User: The target is an FCP1 homology domain-containing protein from a viral metagenome.

Target sequence: MEAIVRSKHTGMTIYVDVDRTLCTFKHVNGRKTAIPNRDVIARVNKLYDDGNTIVIYTARGRTNGKGYKELTERQLEEWGVLYHSIDYDKPLWDLLIDDKVINVYHWMQGMELPDVNMETPNASQEL

Starting nanobody, numbered sequentially: QVQLVESGGGLVQAGGSLRLSCTASGYTGSFVRMAWYRQAPGKERELVAAISIGGYTYYADSVKGRFTISRDNTKNTVSLQMDSLKPEDTAVYYCNAIRLNRELSRQEQFWGQGTQVTVSS

In silico complex, binder last:
């Protein structure tokens, strides 16, 4: 049993993808249908409630036809996803290598979020 | 302009029940989520229960099976039925509502002023 105060992530800006992150896809009646990922949504909403800025970050502005904003915002509303803003212009890439990232499936399996609060950039203060 | 007004708080003995209600005014559209938070003195505010416009609910582990959230979308009202109350439930309870600003692609939060719930031993 832990007697230690639990670590909380707060005061961060967090970018969250939609497709294959907040939802998965299944074929229903021959149509590809987005299915909300309740575990990930709950985790993102907790980060929101803990005082982080949540930005939805999606390539749907590049991959979808007209009406992608309305579709995305309706889906996020129906799924109960909390966010501060949406960036529809996520670049298309096959793989991202970066230090400030977590694979959503590893997160679901118990990997902890990286500690990104150790940076001490003083450039603005030293100018 | 959007105002959230809570009601239904008070003093109750352990094991008792209360029903909180919160009504939004100054907005005729739908909220994407309505929720109840609570804060005890010296503690962090915590999410107690939430309900999305699609009807999906969330409950903190500490209240599952004892609390029930519901909403009336035609009146923009959210309610929290609190049964089997414990002294640990003592806190100020705050109503929260979130709407989508489609012009800005942003969600906006609104908070009530809070209602005190006190559960005596």
């Amino acid at each position: 049993m832990e007697a230690i105060v639990r670590s909380k992530h707060t005061g961060m800006t967090i970018y969250v993808d939609v497709d294959r992150t907040l939802c998965t896809f299944k074929h229903v009646n021959g149509r590809k249908t987005a299915i909300p990922n309740r575990d990930v949504i709950a985790r993102v909403n907790k980060l929101y409630d803990d005082g982080n800025t949540i930005v939805i970050y999606t390539a749907r502005g590049r991959t979808n036809g007209k009406g992608y904003k309305e579709l995305t915002e309706r889906q996020l509303e129906e799924w109960g996803v909390l966010y501060h803003s949406i960036d529809y212009d996520k670049p298309l890439w096959d793989l991202l290598i970066d230090d400030k990232v977590i694979n959503v499936y590893h997160w679901m399996q118990g990997m902890e979020l990286p500690d990104v609060n150790m940076e001490t950039p003083n450039a603005s203060q030293e100018l | 302009q959007v105002q959230l007004v809570e009601s239904g708080g008070g003093l109750v003995q352990a094991g008792g029940s209360l029903r909180l209600s919160c009504t939004a005014s100054g907005y005729t559209g739908s909220f994407v989520r309505m929720a109840w938070y609570r804060q005890a003195p010296g503690k962090e505010r915590e999410l107690v229960a939430a309900i999305s416009i699609g009807g999906y609910t969330y409950y903190a582990d500490s209240v599952k099976g004892r609390f029930t959230i519901s909403r009336d979308n035609t009146k923009n009202t959210v309610s929290l039925q609190m049964d089997s109350l414990k002294p640990e439930d003592t806190a100020v309870y705050y109503c929260n509502a979130i709407r989508l600003n489609r012009e800005l692609s942003r969600q906006e939060q609104f908070w009530g002023q809070g209602t005190q719930v006190t559960v005596s031993s």

Advisor: The structures and binding effects here may be plausible, but all are computed rather than measured.

User: What do R33A and L100Y do to the nanobody?

Advisor: The pair is computed to be unfavorable, so the starting sequence remains the working design. In CDR1, R33 forms a salt bridge with target D49 and rests against L82, beyond alanine's reach. L100 in CDR3 only grazes target E73, E77 and Y83. The variant has no reliable pose to show which mutation matters.

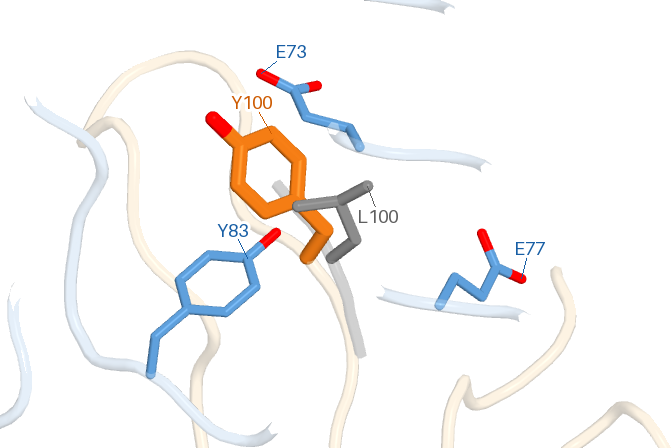
L100Y overlaid on the earlier pose near E73, E77 and Y83, with the old side chain gray, the new orange and target residues blue. Each close-up shows one of several predicted models, with close polar atoms joined by dashes; the text follows the consensus of the predictions, so the two can differ.

User: What about I53K with R102Y?

Advisor: This variant is predicted to bind more tightly and becomes the working design. In CDR2, lysine keeps isoleucine's packing against E77 on a target helix and adds a salt bridge, while Y102 in CDR3 trades arginine's bridge to E77 for a hydrogen bond. The nanobody's S52 and G54 gain hydrogen bonds to the target's E78 backbone, though some contacts disappear, including R33's bridge.

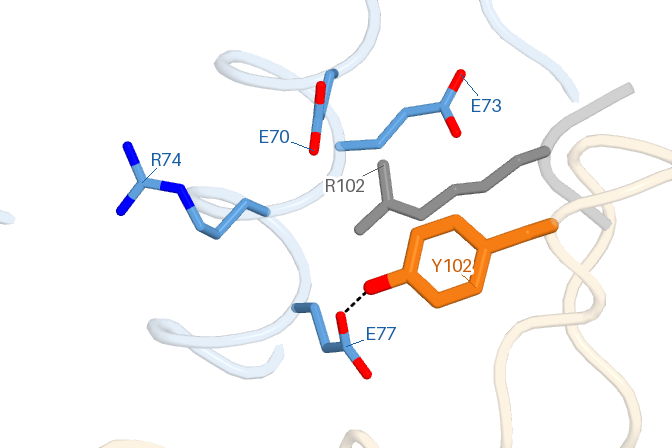
R102Y beside target E70, E73, R74 and E77.

User: And V32L with R33D?

Advisor: They are predicted to be very damaging and are dropped. In CDR1, V32 lies against target E77 and G80, and R33 against L82. Aspartate may be repelled by the target's nearby D49, but no dependable pose emerges to support that.

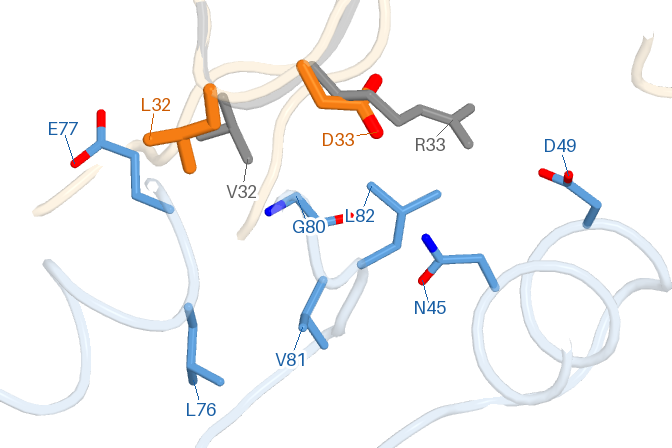
V32L and R33D overlaid on the earlier pose near target D49, E77, G80 and L82.

User: How do Y56M and Y58K fare in CDR2?

Advisor: Much weaker binding is predicted, so both tyrosines stay. Y56 sits against target P36, R38, E78 and W79, while Y58 contacts R38 and I41 and hydrogen-bonds to the W79 backbone. The variant's placement is uncertain; flexible chains probably replace these flat rings poorly.

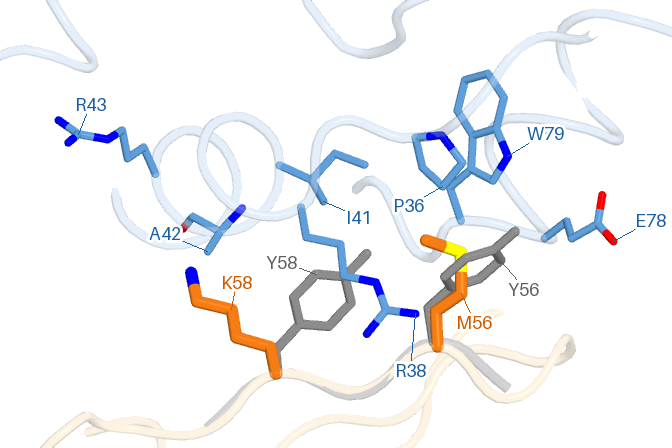
Y56M and Y58K overlaid on the earlier pose near target P36, R38, I41 and W79.

User: What happens with G54K and I98Y?

Advisor: The combination is computed to be unfavorable and is set aside. K54 replaces glycine's backbone hydrogen bond to target E78 with packing and a salt bridge. Y98 in CDR3 keeps isoleucine's contact with target L82 and adds Y48 and the Y83 backbone. These gains may not repay the loss of glycine's bond and another between nanobody S105 and target E73.

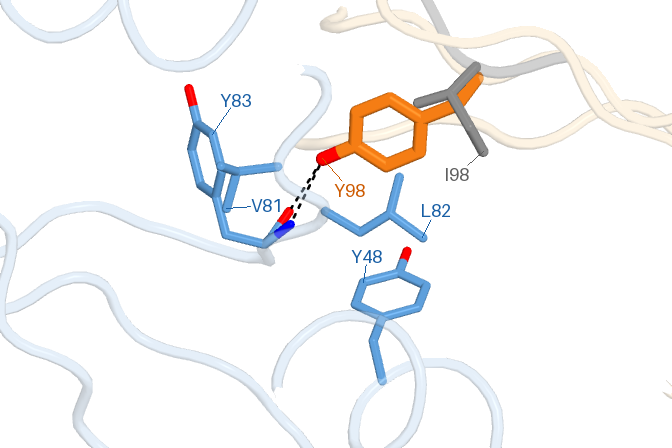
I98Y beside target Y48, V81, L82 and Y83.

User: What about Y58L and L100I?

Advisor: This pair is predicted to be severely damaging and is not kept. I100 settles against target E77, which leucine only brushes, but L58 holds none of tyrosine's contacts with R38, I41 and W79. Hydrophobicity alone seems insufficient at 58.

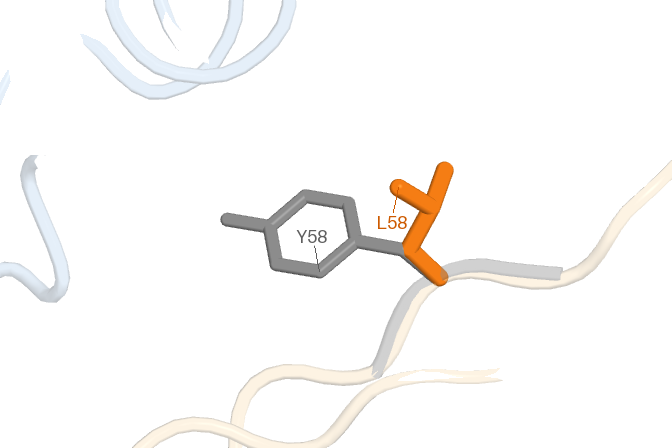
Y58L, with the old nanobody overlaid on the new pose.

User: And V32N with R106Q?

Advisor: The result is computed to be favorable, and both mutations enter the working design. N32 retains valine's contact with target E77 but not G80. In CDR3, residue 106 only skims target H84 before and after. The contacts do not explain the gain.

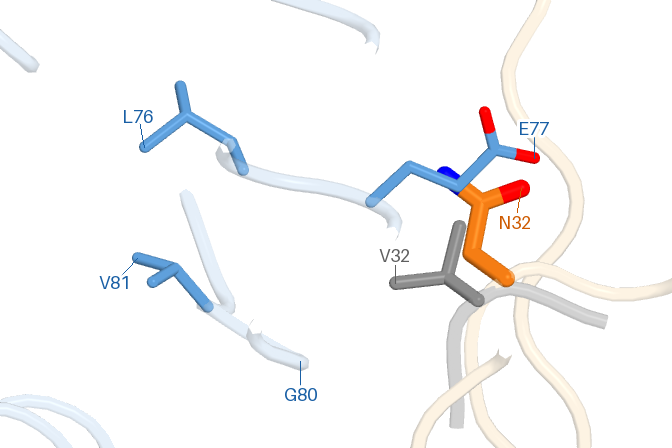
V32N beside target L76, E77, G80 and V81.

User: What do T57S and Y58W do?

Advisor: They are predicted to weaken binding sharply, and neither is adopted. The nanobody's T57 bonds to target R38 through its backbone, which serine could also do. Tryptophan is bulkier than Y58 and lacks its hydroxyl, making it the likelier culprit, although the pose is too uncertain to tell.

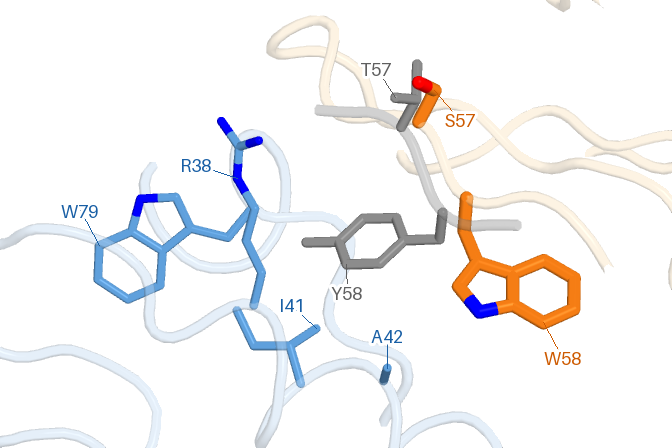
T57S and Y58W near target R38, I41, A42 and W79.

User: What about the reversions N32V and Y102R?

Advisor: Together they are predicted to be advantageous, so the working design takes both. Residue 32 still touches target E77, and R102 turns tyrosine's hydrogen bond to E77 back into a salt bridge. With K53, two positive side chains now meet that glutamate, which plausibly helps. Framework E44 also gains a bridge to target K8, while CDR3's Q109 loses its bond to target Y48.

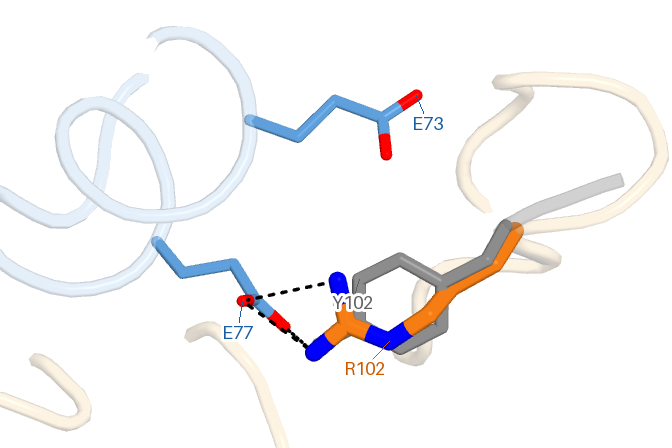
Y102R beside target E73 and E77.

User: How about V32S and R33K?

Advisor: The pair is predicted to be tolerated, with no clear gain, and the working design stands. S32 touches target E77 as valine does, and residue 33 shifts from target L82 to G80. Lysine's length and positive charge may let it stand in for arginine.

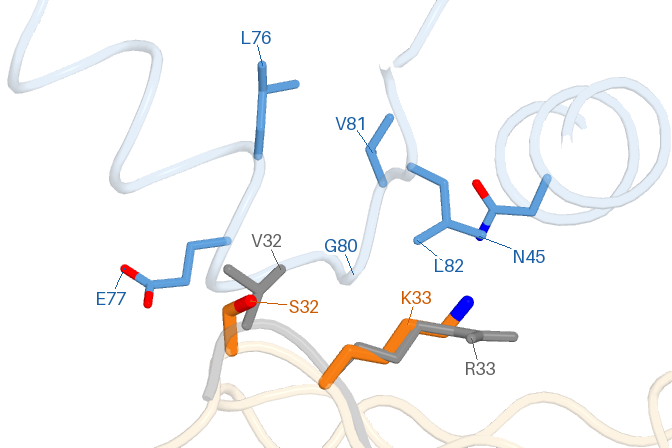
V32S and R33K near target E77, G80 and L82.

User: And R102Y with Q107P in CDR3?

Advisor: This variant is computed to be highly unfavorable and is discarded. Y102 gives up the bridge to target E77. Q107 hydrogen-bonds to the backbone of V81 and Y83 in a target loop, whereas proline, unable to donate hydrogen bonds, just rests on Y48 and H84. Since Y102 appears in earlier working designs, proline is the stronger suspect.

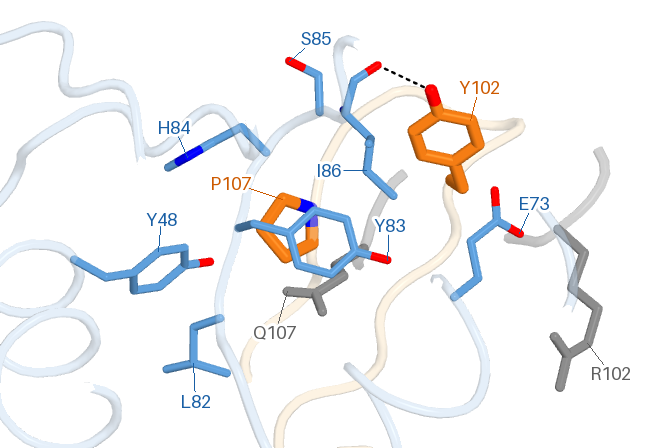
R102Y and Q107P near target Y48, E73, Y83 and H84.

User: What comes of K53I and Y56N?

Advisor: Binding is predicted to be far weaker, so neither carries forward. Isoleucine cannot keep K53's salt bridge to target E77, and asparagine lacks the ring that Y56 lays against P36, R38, E78 and W79. No convincing pose is found.

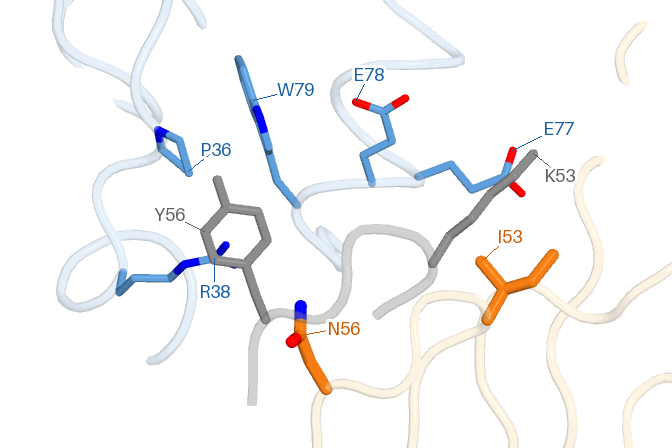
K53I and Y56N near target P36, R38, E77, E78 and W79.

User: What about Y56S with S105N?

Advisor: The pair is computed to be strongly unfavorable and is rejected. Serine is probably too small to cover Y56's patch, and asparagine may disturb the hydrogen bond from CDR3's S105 to target E73. Without a trustworthy pose, the effects cannot be separated.

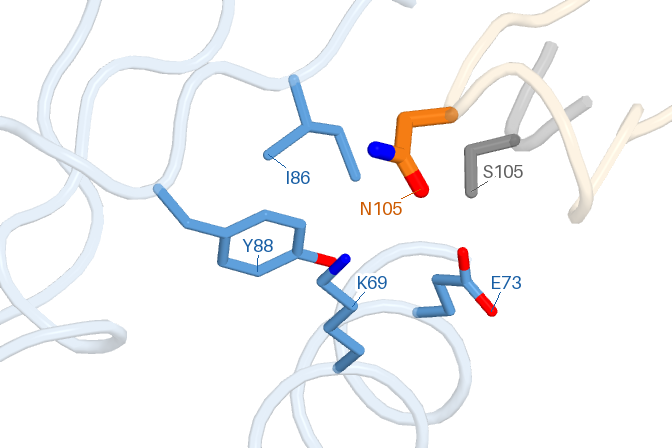
S105N near target K69, E73, I86 and Y88.

User: And S52D with Y56D?

Advisor: These are predicted to be very damaging and are left out. S52 normally bonds to the target's E78 backbone and touches W79, beside Y56. Neither aspartate keeps a stable contact, and the nanobody shifts position, perhaps repelled by target E77 and E78.

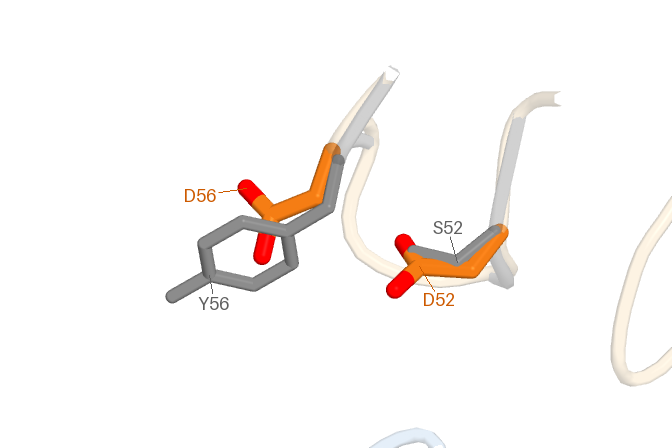
S52D and Y56D, with the old nanobody overlaid on the new pose.

User: How do V32N and R102N fare?

Advisor: The variant is predicted to bind more weakly, leaving the working design unchanged. N32 preserves the contact with target E77, but the short, neutral N102 loses the salt bridge and only grazes E73. That lost charge pairing is the likely cost.

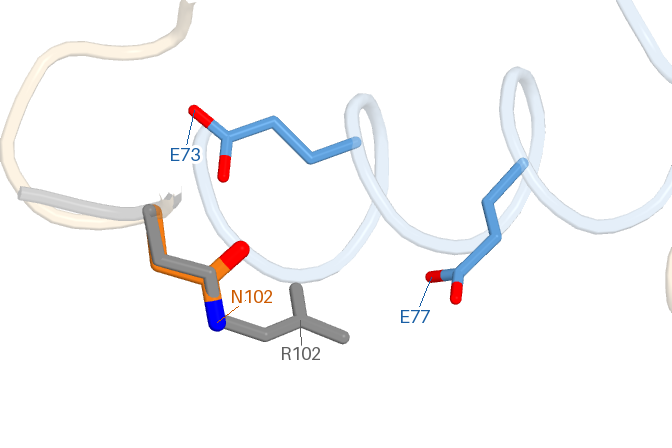
R102N beside target E73 and E77.

User: What about R33V and G54K?

Advisor: The prediction is heavily unfavorable, and both are dropped. Valine removes the long, charged side chain lying against target L82, and lysine may distort the backbone where G54 bonds to target E78. Both ideas are tentative because the pose is unresolved.

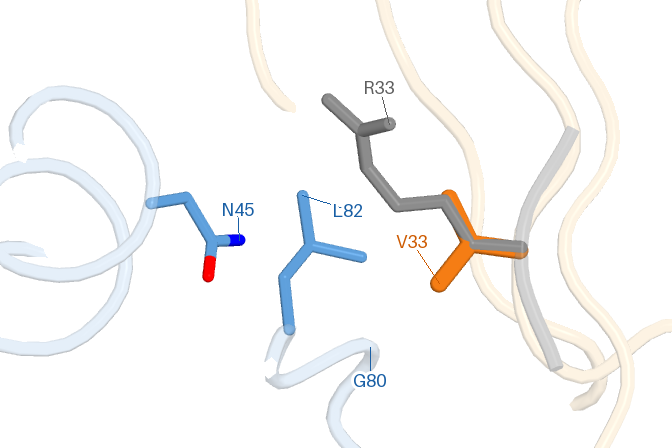
R33V overlaid on the earlier pose near target N45, G80 and L82.

User: And R33I with Y58N?

Advisor: Predicted binding is much weaker, so the pair is not retained. I33 keeps the contact with target L82 and adds G80, but N58 merely brushes A42, abandoning R38, I41 and W79. The nanobody's T57 also loses its bond to R38, suggesting that CDR2's hold loosens.

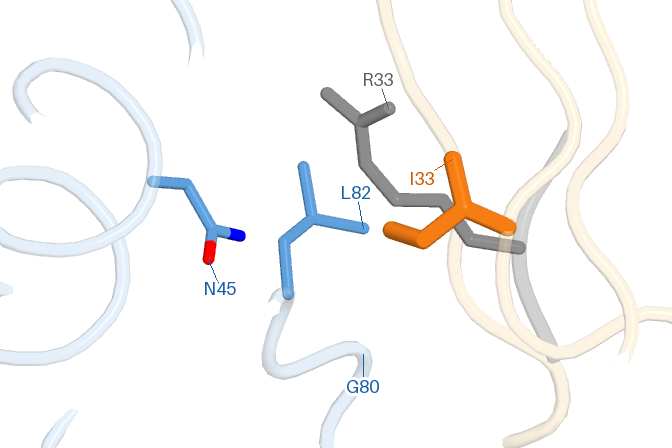
R33I beside target N45, G80 and L82.

User: What do V32Q and G55R do?

Advisor: They are computed to be roughly neutral, and the working design stays. Q32 keeps the contact with target E77 and adds a hydrogen bond to the V81 backbone. Residue 55 in CDR2 makes no lasting target contact either way, which may explain why arginine is tolerated.

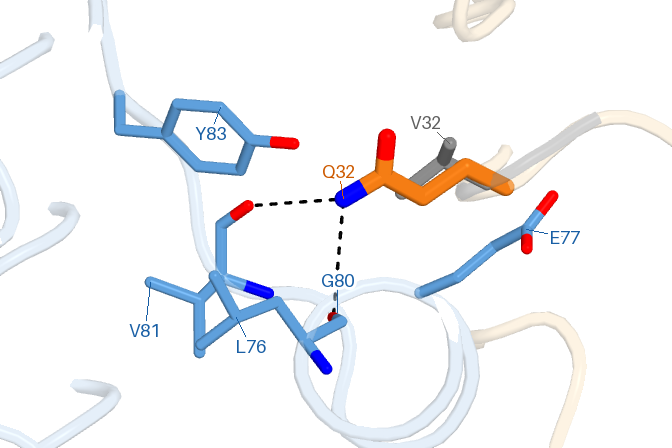
V32Q beside target L76, E77, G80, V81 and Y83.

User: Which design is best overall?

Advisor: The working design, which differs from the start by I53K and R106Q, is predicted to bind far more tightly, with a confidently modelled interface. Neither mutation is assessed alone.

Final sequence: QVQLVESGGGLVQAGGSLRLSCTASGYTGSFVRMAWYRQAPGKERELVAAISKGGYTYYADSVKGRFTISRDNTKNTVSLQMDSLKPEDTAVYYCNAIRLNRELSQQEQFWGQGTQVTVSS

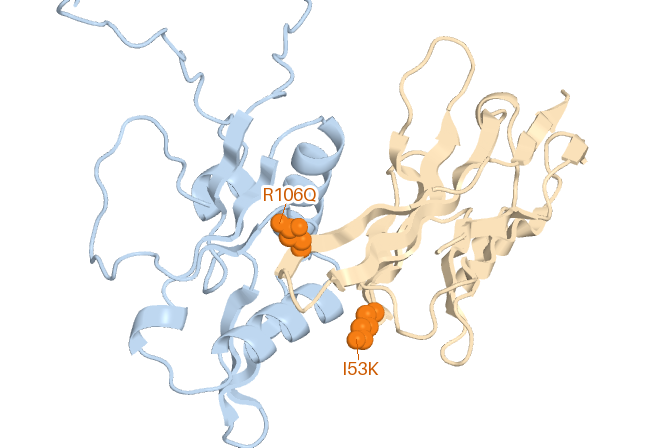
The final complex, with the target pale blue, the nanobody pale orange and changed side chains as orange spheres.

User: What does this target want from a binder?

Advisor: The predictions favor positive side chains at nanobody positions 53 and 102, pairing with target E77, and tyrosines at 56 and 58, covering the patch around target R38 and W79. Small S52 and G54 bond to the target's E78 backbone, while S105 and Q107 supply hydrogen bonds to E73 and the V81 to Y83 loop. In the framework, Y37 and E44 meet target D49 and K8. Position 33 appears to prefer arginine or lysine, whereas 32 accepts valine or several polar residues.

The predictions argue against replacing either CDR2 tyrosine, adding aspartates near the target's acidic residues, or placing lysine at 54 or proline at 107. Because the mutations come in pairs, each of these preferences is an inference.